# Mutating a minibinder against a GreA/GreB family protein

A phenylalanine sits on a strand of this target, in a site that also takes in helices and glycine-rich loop segments. The target is a transcription elongation factor GreA/GreB C-terminal domain-containing protein from Candidatus Yanofskybacteria, and its intended partner is a 64-residue minibinder.

Target sequence: MDKQKIIDLLLTKLREVRTATIKSYEGYKKASAEAPGAMQSHSDTSKFQIGILADSAMQRVQNIDQLIAVLRQIKTSQNSENKSIQVGTLVQTEENGKMIYFFITPEGAGGQKFESDDIRIQTISINSLMGKAMFSKKAGQEVEIQVPAGIKRFKILSIQ

Starting binder: MNKSQILTEVIYEAARSSPKEKKRINDIYTGKDPLWLSDKELEDIAKALGLEEKYKKAVKKVFN

In silico complex, binder last:
């Protein structure tokens, strides 16, 4: 499993989301400029509300750029002996005989699913339910999490 | 019911309003499981979609 390939796939996805977000910003900005309310109407919410959406979209672009910068700094050449799970860690696990790889991300980059060479990788945010359960664990340990349907158990097989 | 399921229901209700709204939402949010996302990430998705108030109200109904 090549951790750099996973980081590159995630960066590609983040750049796609960034592009879509810029397009949304441009659309909101155009809609705001064209919205009725060119008068200084204090309660004209159409133009004001669209402007808030544009500002939110630009903030999301900035957050994505920050994520990209952090991901680009993750080192991929690491000693796996005695390694504990943290941001930037690739974790090989087993649930009920099925192999699942998790990549631990900073806040904002979780929830992506990739398939590479018939291997399934799931990104999980460090502050998610699963990320918190895995944090600081080591190979050989087991993680249990409570979900509405019961308990999910994952055995940690290896850490990169 | 967890917060990701709540957000999903809020999103589905909004997406039913028009094909254009459905496409916009799908470009931003695609079937994510709460096990992988933080509470803040779920709120940020709701905010990005313009659904933050509806989401927070629905969360209060479940967890009040």
């Amino acid at each position: 499993m090549d951790k750099q390939k996973i980081i590159d796939l995630l960066l590609t996805k983040l750049r796609e989301v960034r592009t879509a977000t810029i397009k949304s910003y441009e659309g909101y900005k155009k809609a705001s400029a064209e919205a009725p309310g060119a008068m200084q109407s204090h309660s004209d919410t159409s133009k004001f509300q669209i402007g808030i959406l544009a500002d939110s979209a630009m903030q999301r672009v900035q957050n994505i750029d920050q994520l990209i910068a952090v991901l680009r700094q993750i080192k991929t050449s690491q000693n796996s002996e005695n390694k504990s799970i943290q941001v930037g860690t690739l974790v090989q696990t087993e649930e009920n005989g099925k192999m699942i790889y998790f990549f631990i991300t900073p806040e904002g980059a979780g929830g992506q699913k990739f398939e590479s060479d018939d291997i399934r990788i799931q990104t999980i945010s460090i502050n998610s339910l699963m990320g918190k359960a895995m944090f600081s664990k080591k190979a050989g340990q087991e993680v249990e999490i409570q979900v509405p349907a019961g308990i999910k158990r994952f055995k940690i097989l290896s850490i990169q | 019911m967890n917060k990701s399921q709540i957000l999903t229901e809020v999103i589905y209700e909004a997406a039913r309003s028009s094909p254009k709204e459905k496409k916009r939402i799908n470009d931003i949010y695609t079937g994510k499981d709460p096990l992988w996302l933080s509470d803040k990430e779920l709120e940020d998705i709701a905010k990005a979609l313009g659904l933050e108030e509806k989401y927070k109200k629905a969360v209060k109904k479940v967890f009040n």

All structures and binding outcomes here come from computation, and none from experiment. Every mutation is in the binder, and each variant is built on the running best and compared with it.

## p.Pro34Val and p.Leu35Gln

What happens when neighboring loop residues change together, through p.Pro34Val and p.Leu35Gln? The variant is a poorer predicted binder than the start. Valine frees a backbone that proline constrains, while glutamine replaces a hydrophobic side chain with a polar one. Neither design can be placed reliably on the target, so contacts offer no explanation, and neither mutation can be blamed alone.

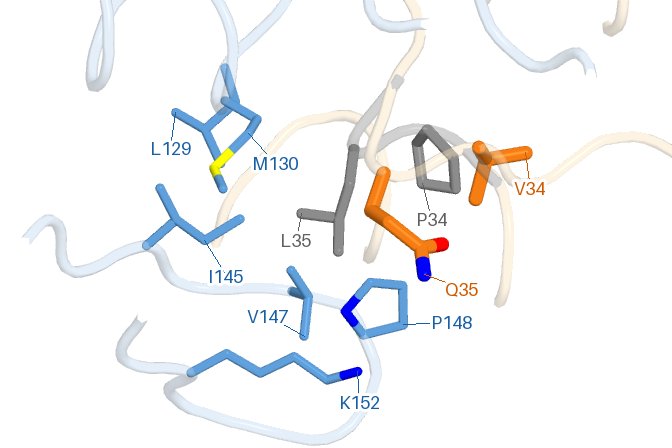
The p.Pro34Val and p.Leu35Gln mutations near target Leu129, Met130, Ile145 and Val147, with old side chains in gray, new ones in orange and target residues in blue. Only one of the repeated predictions is pictured each time, with dashes for its possible hydrogen bonds; the text counts only contacts that most of the models share.

## p.Trp36Phe

How does a smaller aromatic ring fare in the same loop? p.Trp36Phe is predicted to improve binding. Where the tryptophan design has no dependable placement, Phe36 nestles against target Phe102, Gln122, Ile124 and Met130, and its backbone hydrogen-bonds to that of target Ser125.

This largely hydrophobic patch seems to suit a compact, nonpolar ring, and tryptophan may be too bulky to let the backbones meet. The variant becomes the running best.

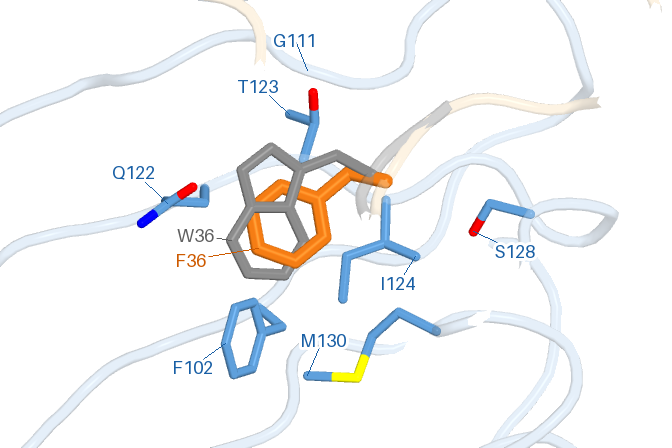
The p.Trp36Phe mutation with target Phe102, Gln122, Ile124 and Met130.

## p.Leu35Phe

What about another ring next door, with p.Leu35Phe? Predicted binding is weaker. Leu35 rests against target Val147 and makes a backbone hydrogen bond with the backbone of target Met130, but with phenylalanine the complex becomes uncertain. Both side chains are hydrophobic, so shape is the likelier problem: a broad, flat ring may not fit where branched leucine does.

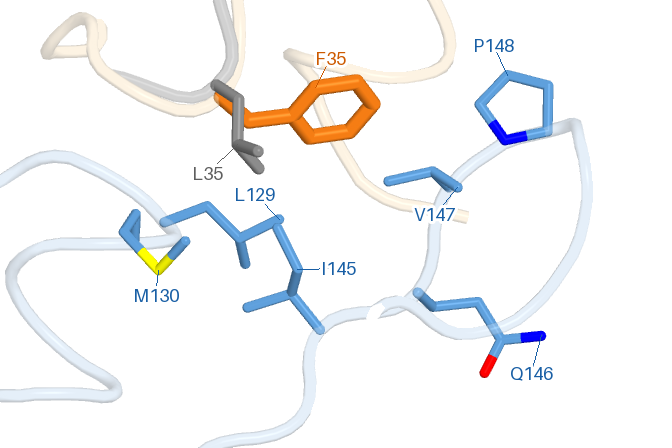
The p.Leu35Phe mutation with target Leu129, Met130, Ile145 and Val147.

## p.Glu41Gln

Can an amide stand in for an acid in the binder's third helix? p.Glu41Gln is computed to be unfavorable. Glu41 lies against target Glu107 and Gly108, hydrogen-bonding to the backbone of target Gly108, Ala109 and Gly110 and to target Ser125. The glutamine variant has no reliable binding arrangement.

Backbone NH groups in a glycine-rich loop can cradle a carboxylate. Glutamine has the same reach, but it drops the charge and turns an acceptor into a donor, probably a worse match.

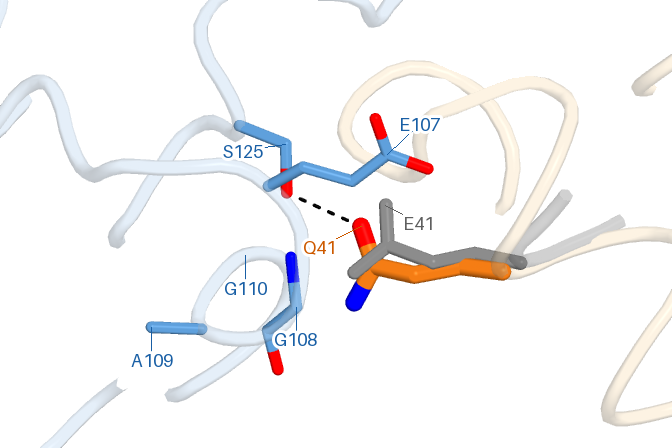
The p.Glu41Gln mutation with target Glu107, Gly108, Ala109, Gly110 and Ser125.

## p.Asn2Phe

What does p.Asn2Phe do near the binder's N-terminus? It is predicted to be deleterious. Asn2 touches target Leu129, which looks like a reasonable partner for a hydrophobic ring, yet the variant cannot be positioned with confidence. The contacts leave the reason open.

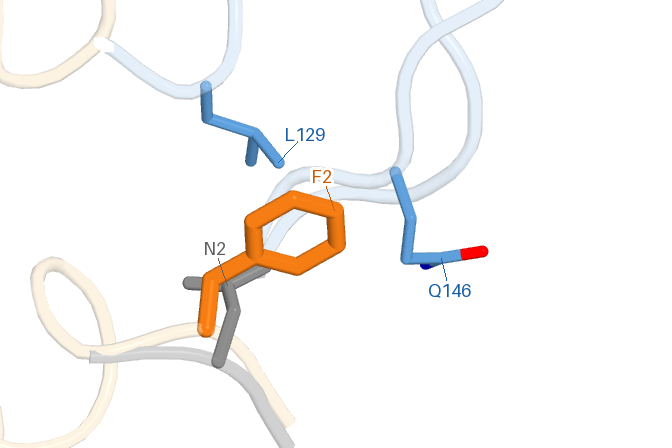
The p.Asn2Phe variant laid onto the earlier design's pose, with target Leu129 and Gln146.

## p.Glu41Asp

Does p.Glu41Asp, which keeps the charge on a shorter side chain, behave differently from the amide? It too is predicted to impair binding. The hydrogen bonds from Glu41 to the target's glycine-rich loop and Ser125 give way to an unresolved interface. Aspartate is a methylene shorter, so its carboxylate may fall short of those partners. Length and charge both appear to matter.

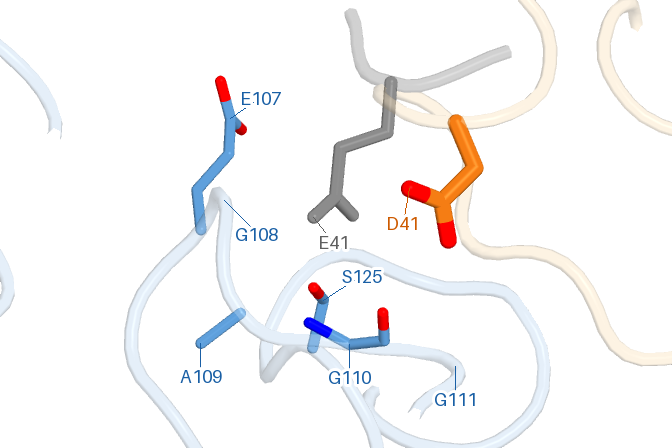
The p.Glu41Asp variant laid onto the earlier design's pose, with target Gly108, Ala109, Gly110 and Ser125.

## p.Ser38Gln

How is a longer polar residue received in the loop just before the third helix? With p.Ser38Gln, predicted binding is much weaker. Ser38 hydrogen-bonds to target Glu107 and sits against both it and target Asn127, whereas the glutamine variant finds no convincing placement. Glutamine can also donate hydrogen bonds, but it likely needs more room than this close approach allows.

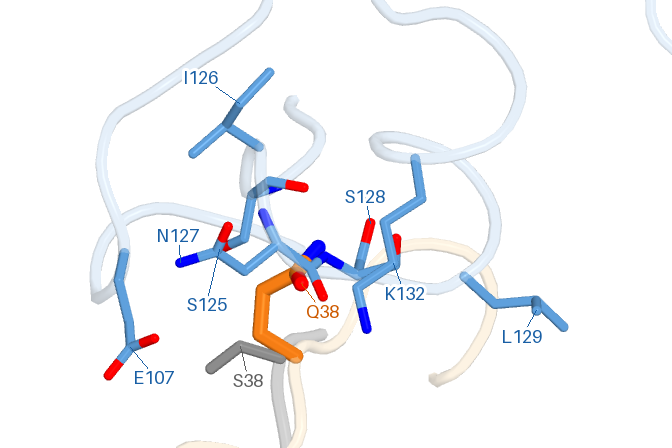
The p.Ser38Gln variant laid onto the earlier design's pose, with target Glu107 and Asn127.

## p.Gly31Tyr

What follows from giving a loop glycine a large side chain, as in p.Gly31Tyr? The result is a poorer predicted binder. Gly31 only grazes target Gly111 and Lys113, and Tyr31 makes no lasting contact at all. Elsewhere, binder Asn2 loses touch with target Leu129. The loop may give up useful flexibility for a ring that finds no partner.

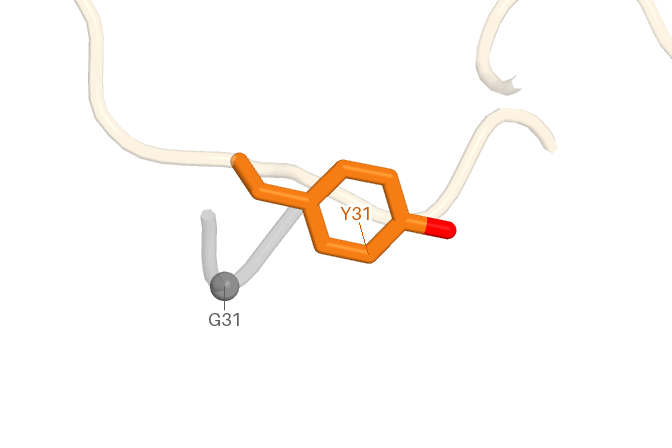
The p.Gly31Tyr mutation, with no target residue close enough to draw.

## p.Leu37Ile

Does swapping a loop leucine for its isomer register? p.Leu37Ile is computed to be unfavorable. Leu37 leans on target Gly110, and with isoleucine the binder's position becomes doubtful. Isoleucine branches closer to the backbone, which could disturb the stretch between binder Phe36 and Ser38.

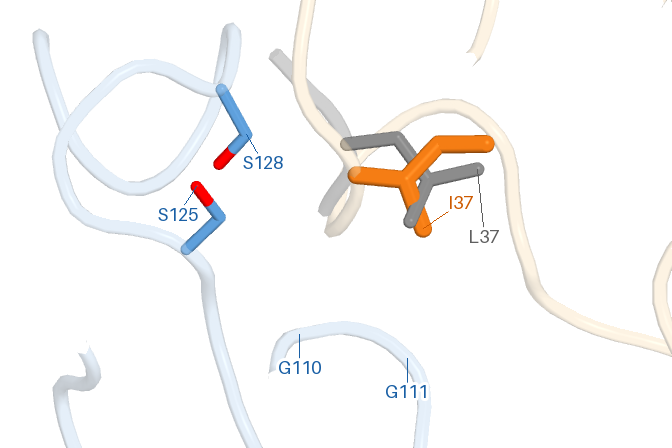
The p.Leu37Ile mutation with target Gly110, Gly111, Ser125 and Ser128.

## p.Glu41Leu

And what of a hydrophobic replacement, p.Glu41Leu? It is predicted to be strongly deleterious, and no trustworthy complex emerges. A leucine side chain cannot make the hydrogen bonds that Glu41 forms with the target's glycine-rich loop and Ser125. That is consistent with it faring worse than glutamine or aspartate, which at least remain polar.

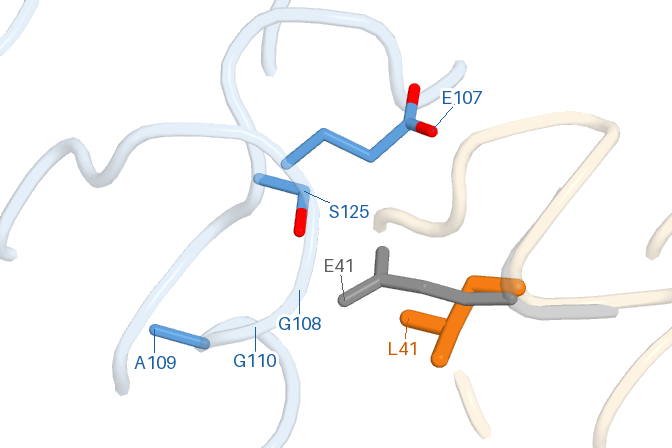
The p.Glu41Leu variant laid onto the earlier design's pose, with target Gly108, Ala109, Gly110 and Ser125.

## p.Ile28Met

What does p.Ile28Met do in the binder's second helix? It is predicted to be beneficial. Neither isoleucine nor methionine touches the target consistently at this stage, and binder Glu41 stops resting on target Glu107, so the contacts do not account for the gain. Methionine is more flexible and generally suits helices better, which might help indirectly. The running best now carries Met28 as well as Phe36.

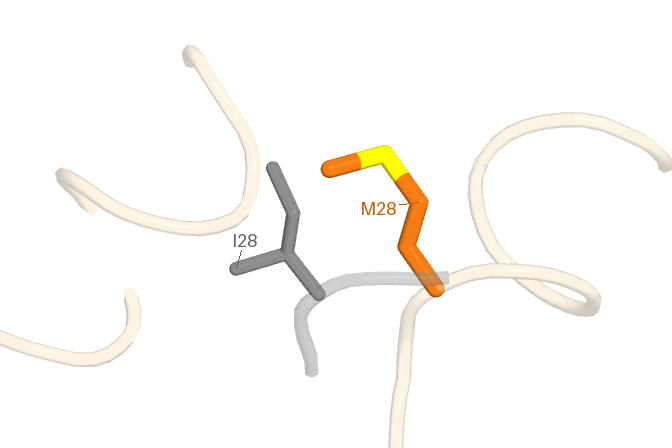
The p.Ile28Met mutation, with no target residue close enough to draw.

## p.Gln5Tyr

How does an aromatic residue do in the first helix? p.Gln5Tyr is predicted to impair binding. Gln5 hydrogen-bonds to the backbone of target Gln146 and touches target Pro148. Tyr5 gives up that bond and spreads across target Gln146, Val147 and Pro148.

Binder Ser4 also gains contact with target Leu129 and a hydrogen bond to target Lys132, while binder Asp39 forms a salt bridge with that lysine. However, binder Glu41 loses its bond to the backbone of target Gly110. The added packing may not repay the lost hydrogen bonds.

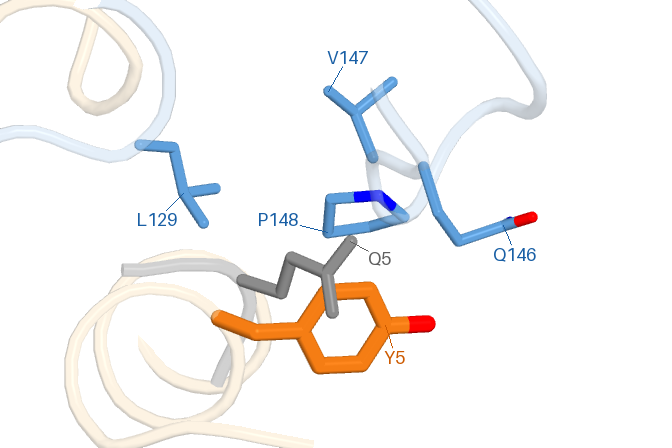
The p.Gln5Tyr mutation, with the old binder laid onto the new pose beside target Leu129, Gln146, Val147 and Pro148.

## p.Lys3Glu

What comes of reversing a charge in the first helix with p.Lys3Glu? Predicted binding is weaker. Neither side chain engages the target steadily, and the only contact change is that binder Gln5 now also packs against target Gln146. That does not explain the decline.

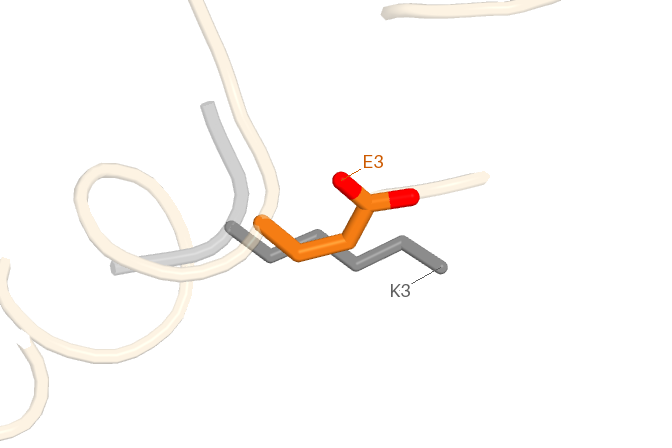
The p.Lys3Glu mutation, with no target residue close enough to draw.

## p.Glu41Asp alongside Met28

Does p.Glu41Asp play out differently now that Met28 is present? This time it is computed to be highly unfavorable. Glu41 still bonds to the backbone of target Gly108, Ala109 and Gly110 and to target Ser125, and shortening it again leaves the complex poorly defined. Reach remains the likely issue.

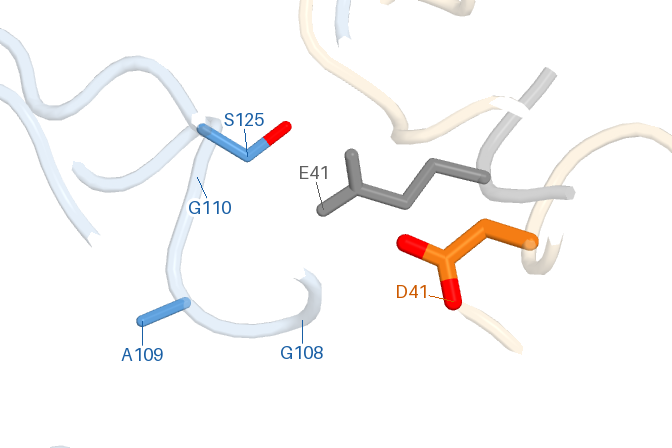
The p.Glu41Asp mutation with target Gly108, Ala109, Gly110 and Ser125.

## p.Arg24Tyr and p.Lys32Ser

What if long, basic residues in the second helix and the following loop are replaced together, by p.Arg24Tyr and p.Lys32Ser? The variant is a far better predicted binder. Arg24 has no persistent target contact, but Tyr24 packs against target Leu53 and hydrogen-bonds to target Ser56, a helical surface that offers partners for both a ring and a hydroxyl. Lys32 simply rests on target Gly111, while Ser32 keeps that contact and adds a hydrogen bond to its backbone.

The binder also shifts. Its Ser4 now bonds to target Lys132, and its Gln5 and Thr8 settle on target Leu129. In exchange, binder Phe36 leaves target Gln122, binder Leu37 leaves target Gly110, and binder Glu41 loses its bond to the backbone of target Gly108. No variant separates the mutations, so the credit belongs to the pair, and both join the running best.

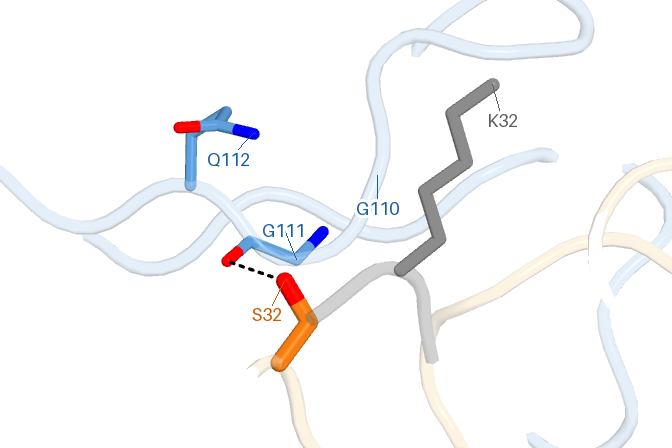
The p.Lys32Ser mutation, with the old binder laid onto the new pose beside target Gly110, Gly111 and Gln112.

## p.Ser4Ala and p.Arg16Lys

How do the conservative-looking mutations p.Ser4Ala and p.Arg16Lys fare in the first helix? Together they are predicted to impair binding severely, leaving no dependable pose. Alanine lacks the hydroxyl with which Ser4 can bond to target Lys132, whereas Arg16 has no regular target contact to lose. That makes position 4 the more obvious suspect, but the effects cannot be separated.

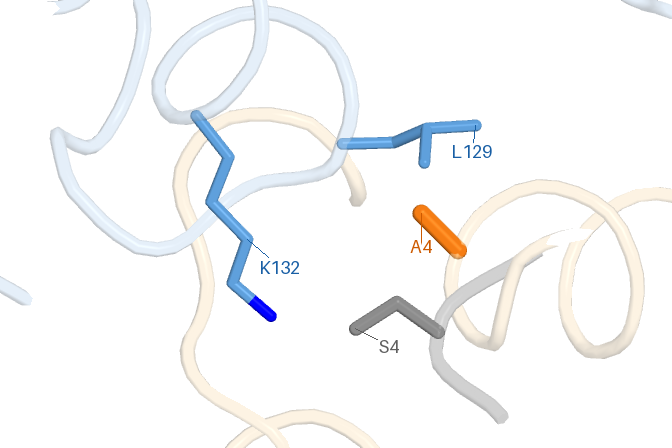
The p.Ser4Ala mutation, with the variant laid onto the earlier design's pose beside target Leu129 and Lys132.

## p.Ser38Gln in the shifted pose

Does the shift change the answer for p.Ser38Gln? Predicted binding is again much weaker. Ser38 still lies against target Glu107 and Asn127, bonding to the glutamate, and the glutamine variant again cannot be placed reliably. The repeat supports the idea that space here is tight.

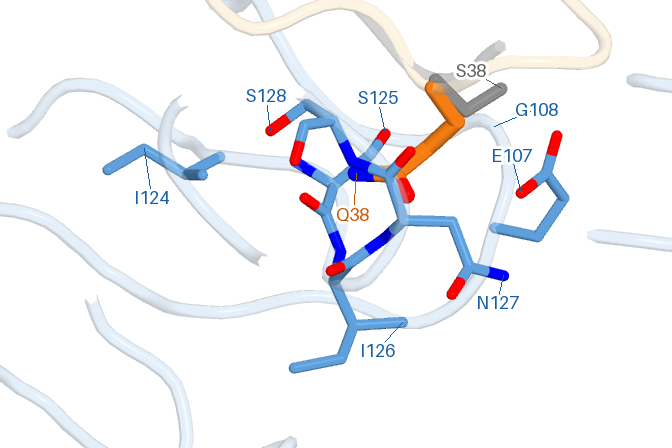
The p.Ser38Gln variant laid onto the earlier design's pose, with target Glu107, Ser125 and Asn127.

## p.Gln5Tyr in the shifted pose

How does p.Gln5Tyr do in its new surroundings? It is predicted to be strongly deleterious. Gln5 now packs against target Leu129, and with tyrosine the whole arrangement becomes uncertain. Gln5 no longer has its bond to target Gln146, so losing that bond cannot be the general explanation. A bulky ring that disturbs the seating of the first helix would fit both results.

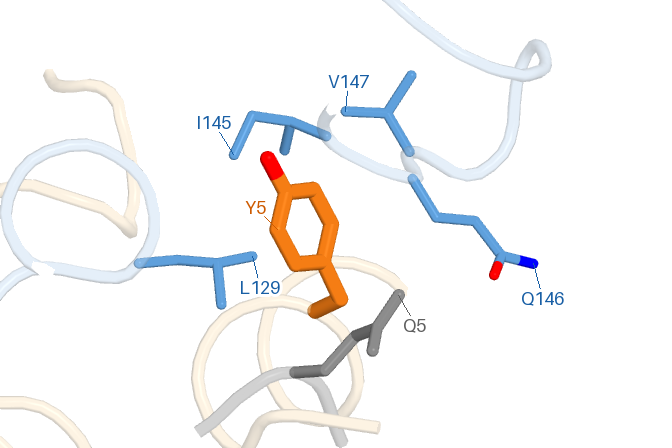
The p.Gln5Tyr variant laid onto the earlier design's pose, with target Leu129, Ile145, Gln146 and Val147.

## p.Pro34Leu

What does replacing the loop proline do by itself, with p.Pro34Leu? The variant is a much poorer predicted binder. Neither residue has a sustained target contact, yet the effects spread. Binder Thr8 leaves target Leu129, binder Tyr12 leaves target Val147, and binder Thr30 loses its hydrogen bond to target Gln112, although binder Phe36 regains target Gln122. Proline probably holds the loop in a useful shape, which would also fit the earlier variant containing valine here.

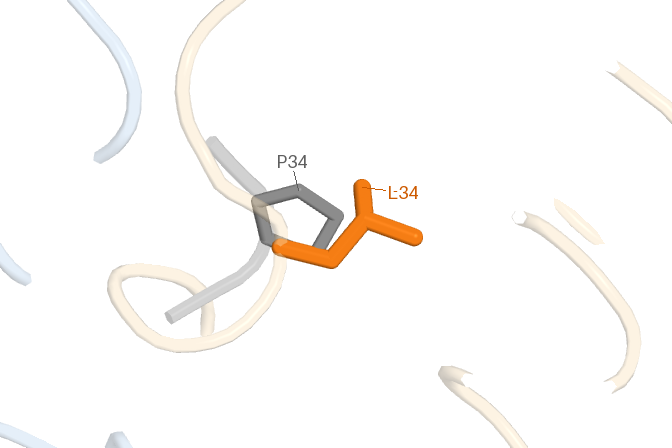
The p.Pro34Leu mutation, with no target residue close enough to draw.

## The resulting design

The overall best carries p.Arg24Tyr, p.Ile28Met, p.Lys32Ser and p.Trp36Phe. Its predicted binding is far stronger than that of the start, and its interface is modelled with confidence.

Final binder: MNKSQILTEVIYEAARSSPKEKKYINDMYTGSDPLFLSDKELEDIAKALGLEEKYKKAVKKVFN

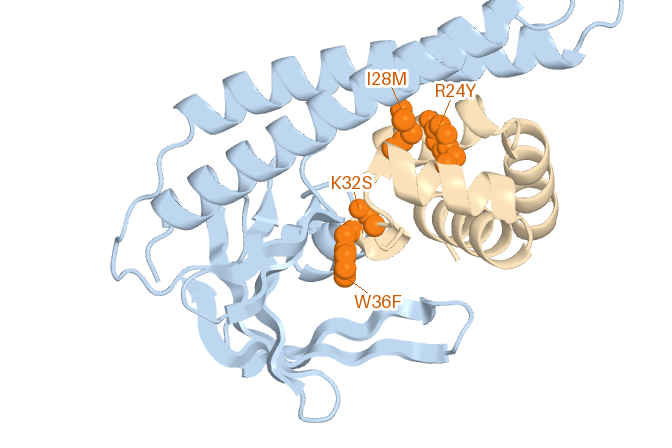
The whole final complex, with the target in pale blue, the binder in pale orange and the side chains that differ from the start as orange spheres.

## What this target wants from a binder

The predictions favor a hydrophobic loop at the heart of the interface. Binder position 36 suits phenylalanine, packed against target Phe102, Gly111, Ile124 and Met130. Position 35 suits leucine, against target Leu129, Ile145, Val147 and Lys152. Both also anchor the loop through backbone hydrogen bonds.

Nearby, the models prefer polar side chains of the right length: a small serine at binder position 38 for target Glu107, and glutamate at 41. In the final complex, that glutamate bonds to target Ser125 and forms a salt bridge with target Arg60. Binder Asp39 and Ser4 engage target Lys132.

The binder's helices extend the interface. Gln5 and Thr8 cover target Leu129, and Tyr12 meets target Val147 and Pro148. Met28, at first out of contact, ends up against target Thr21, Ala57 and Arg60. Binder Tyr24 and Ser32, favored as a pair, reach target Leu53 and Ser56, and target Gly111, respectively.

The predictions argue against aromatic rings at binder positions 2, 5, 31 and 35, tryptophan at 36, isoleucine at 37, glutamine at 38, and a shorter or uncharged residue at 41. They also favor keeping binder Lys3 and Pro34, even though neither holds a steady contact with the target.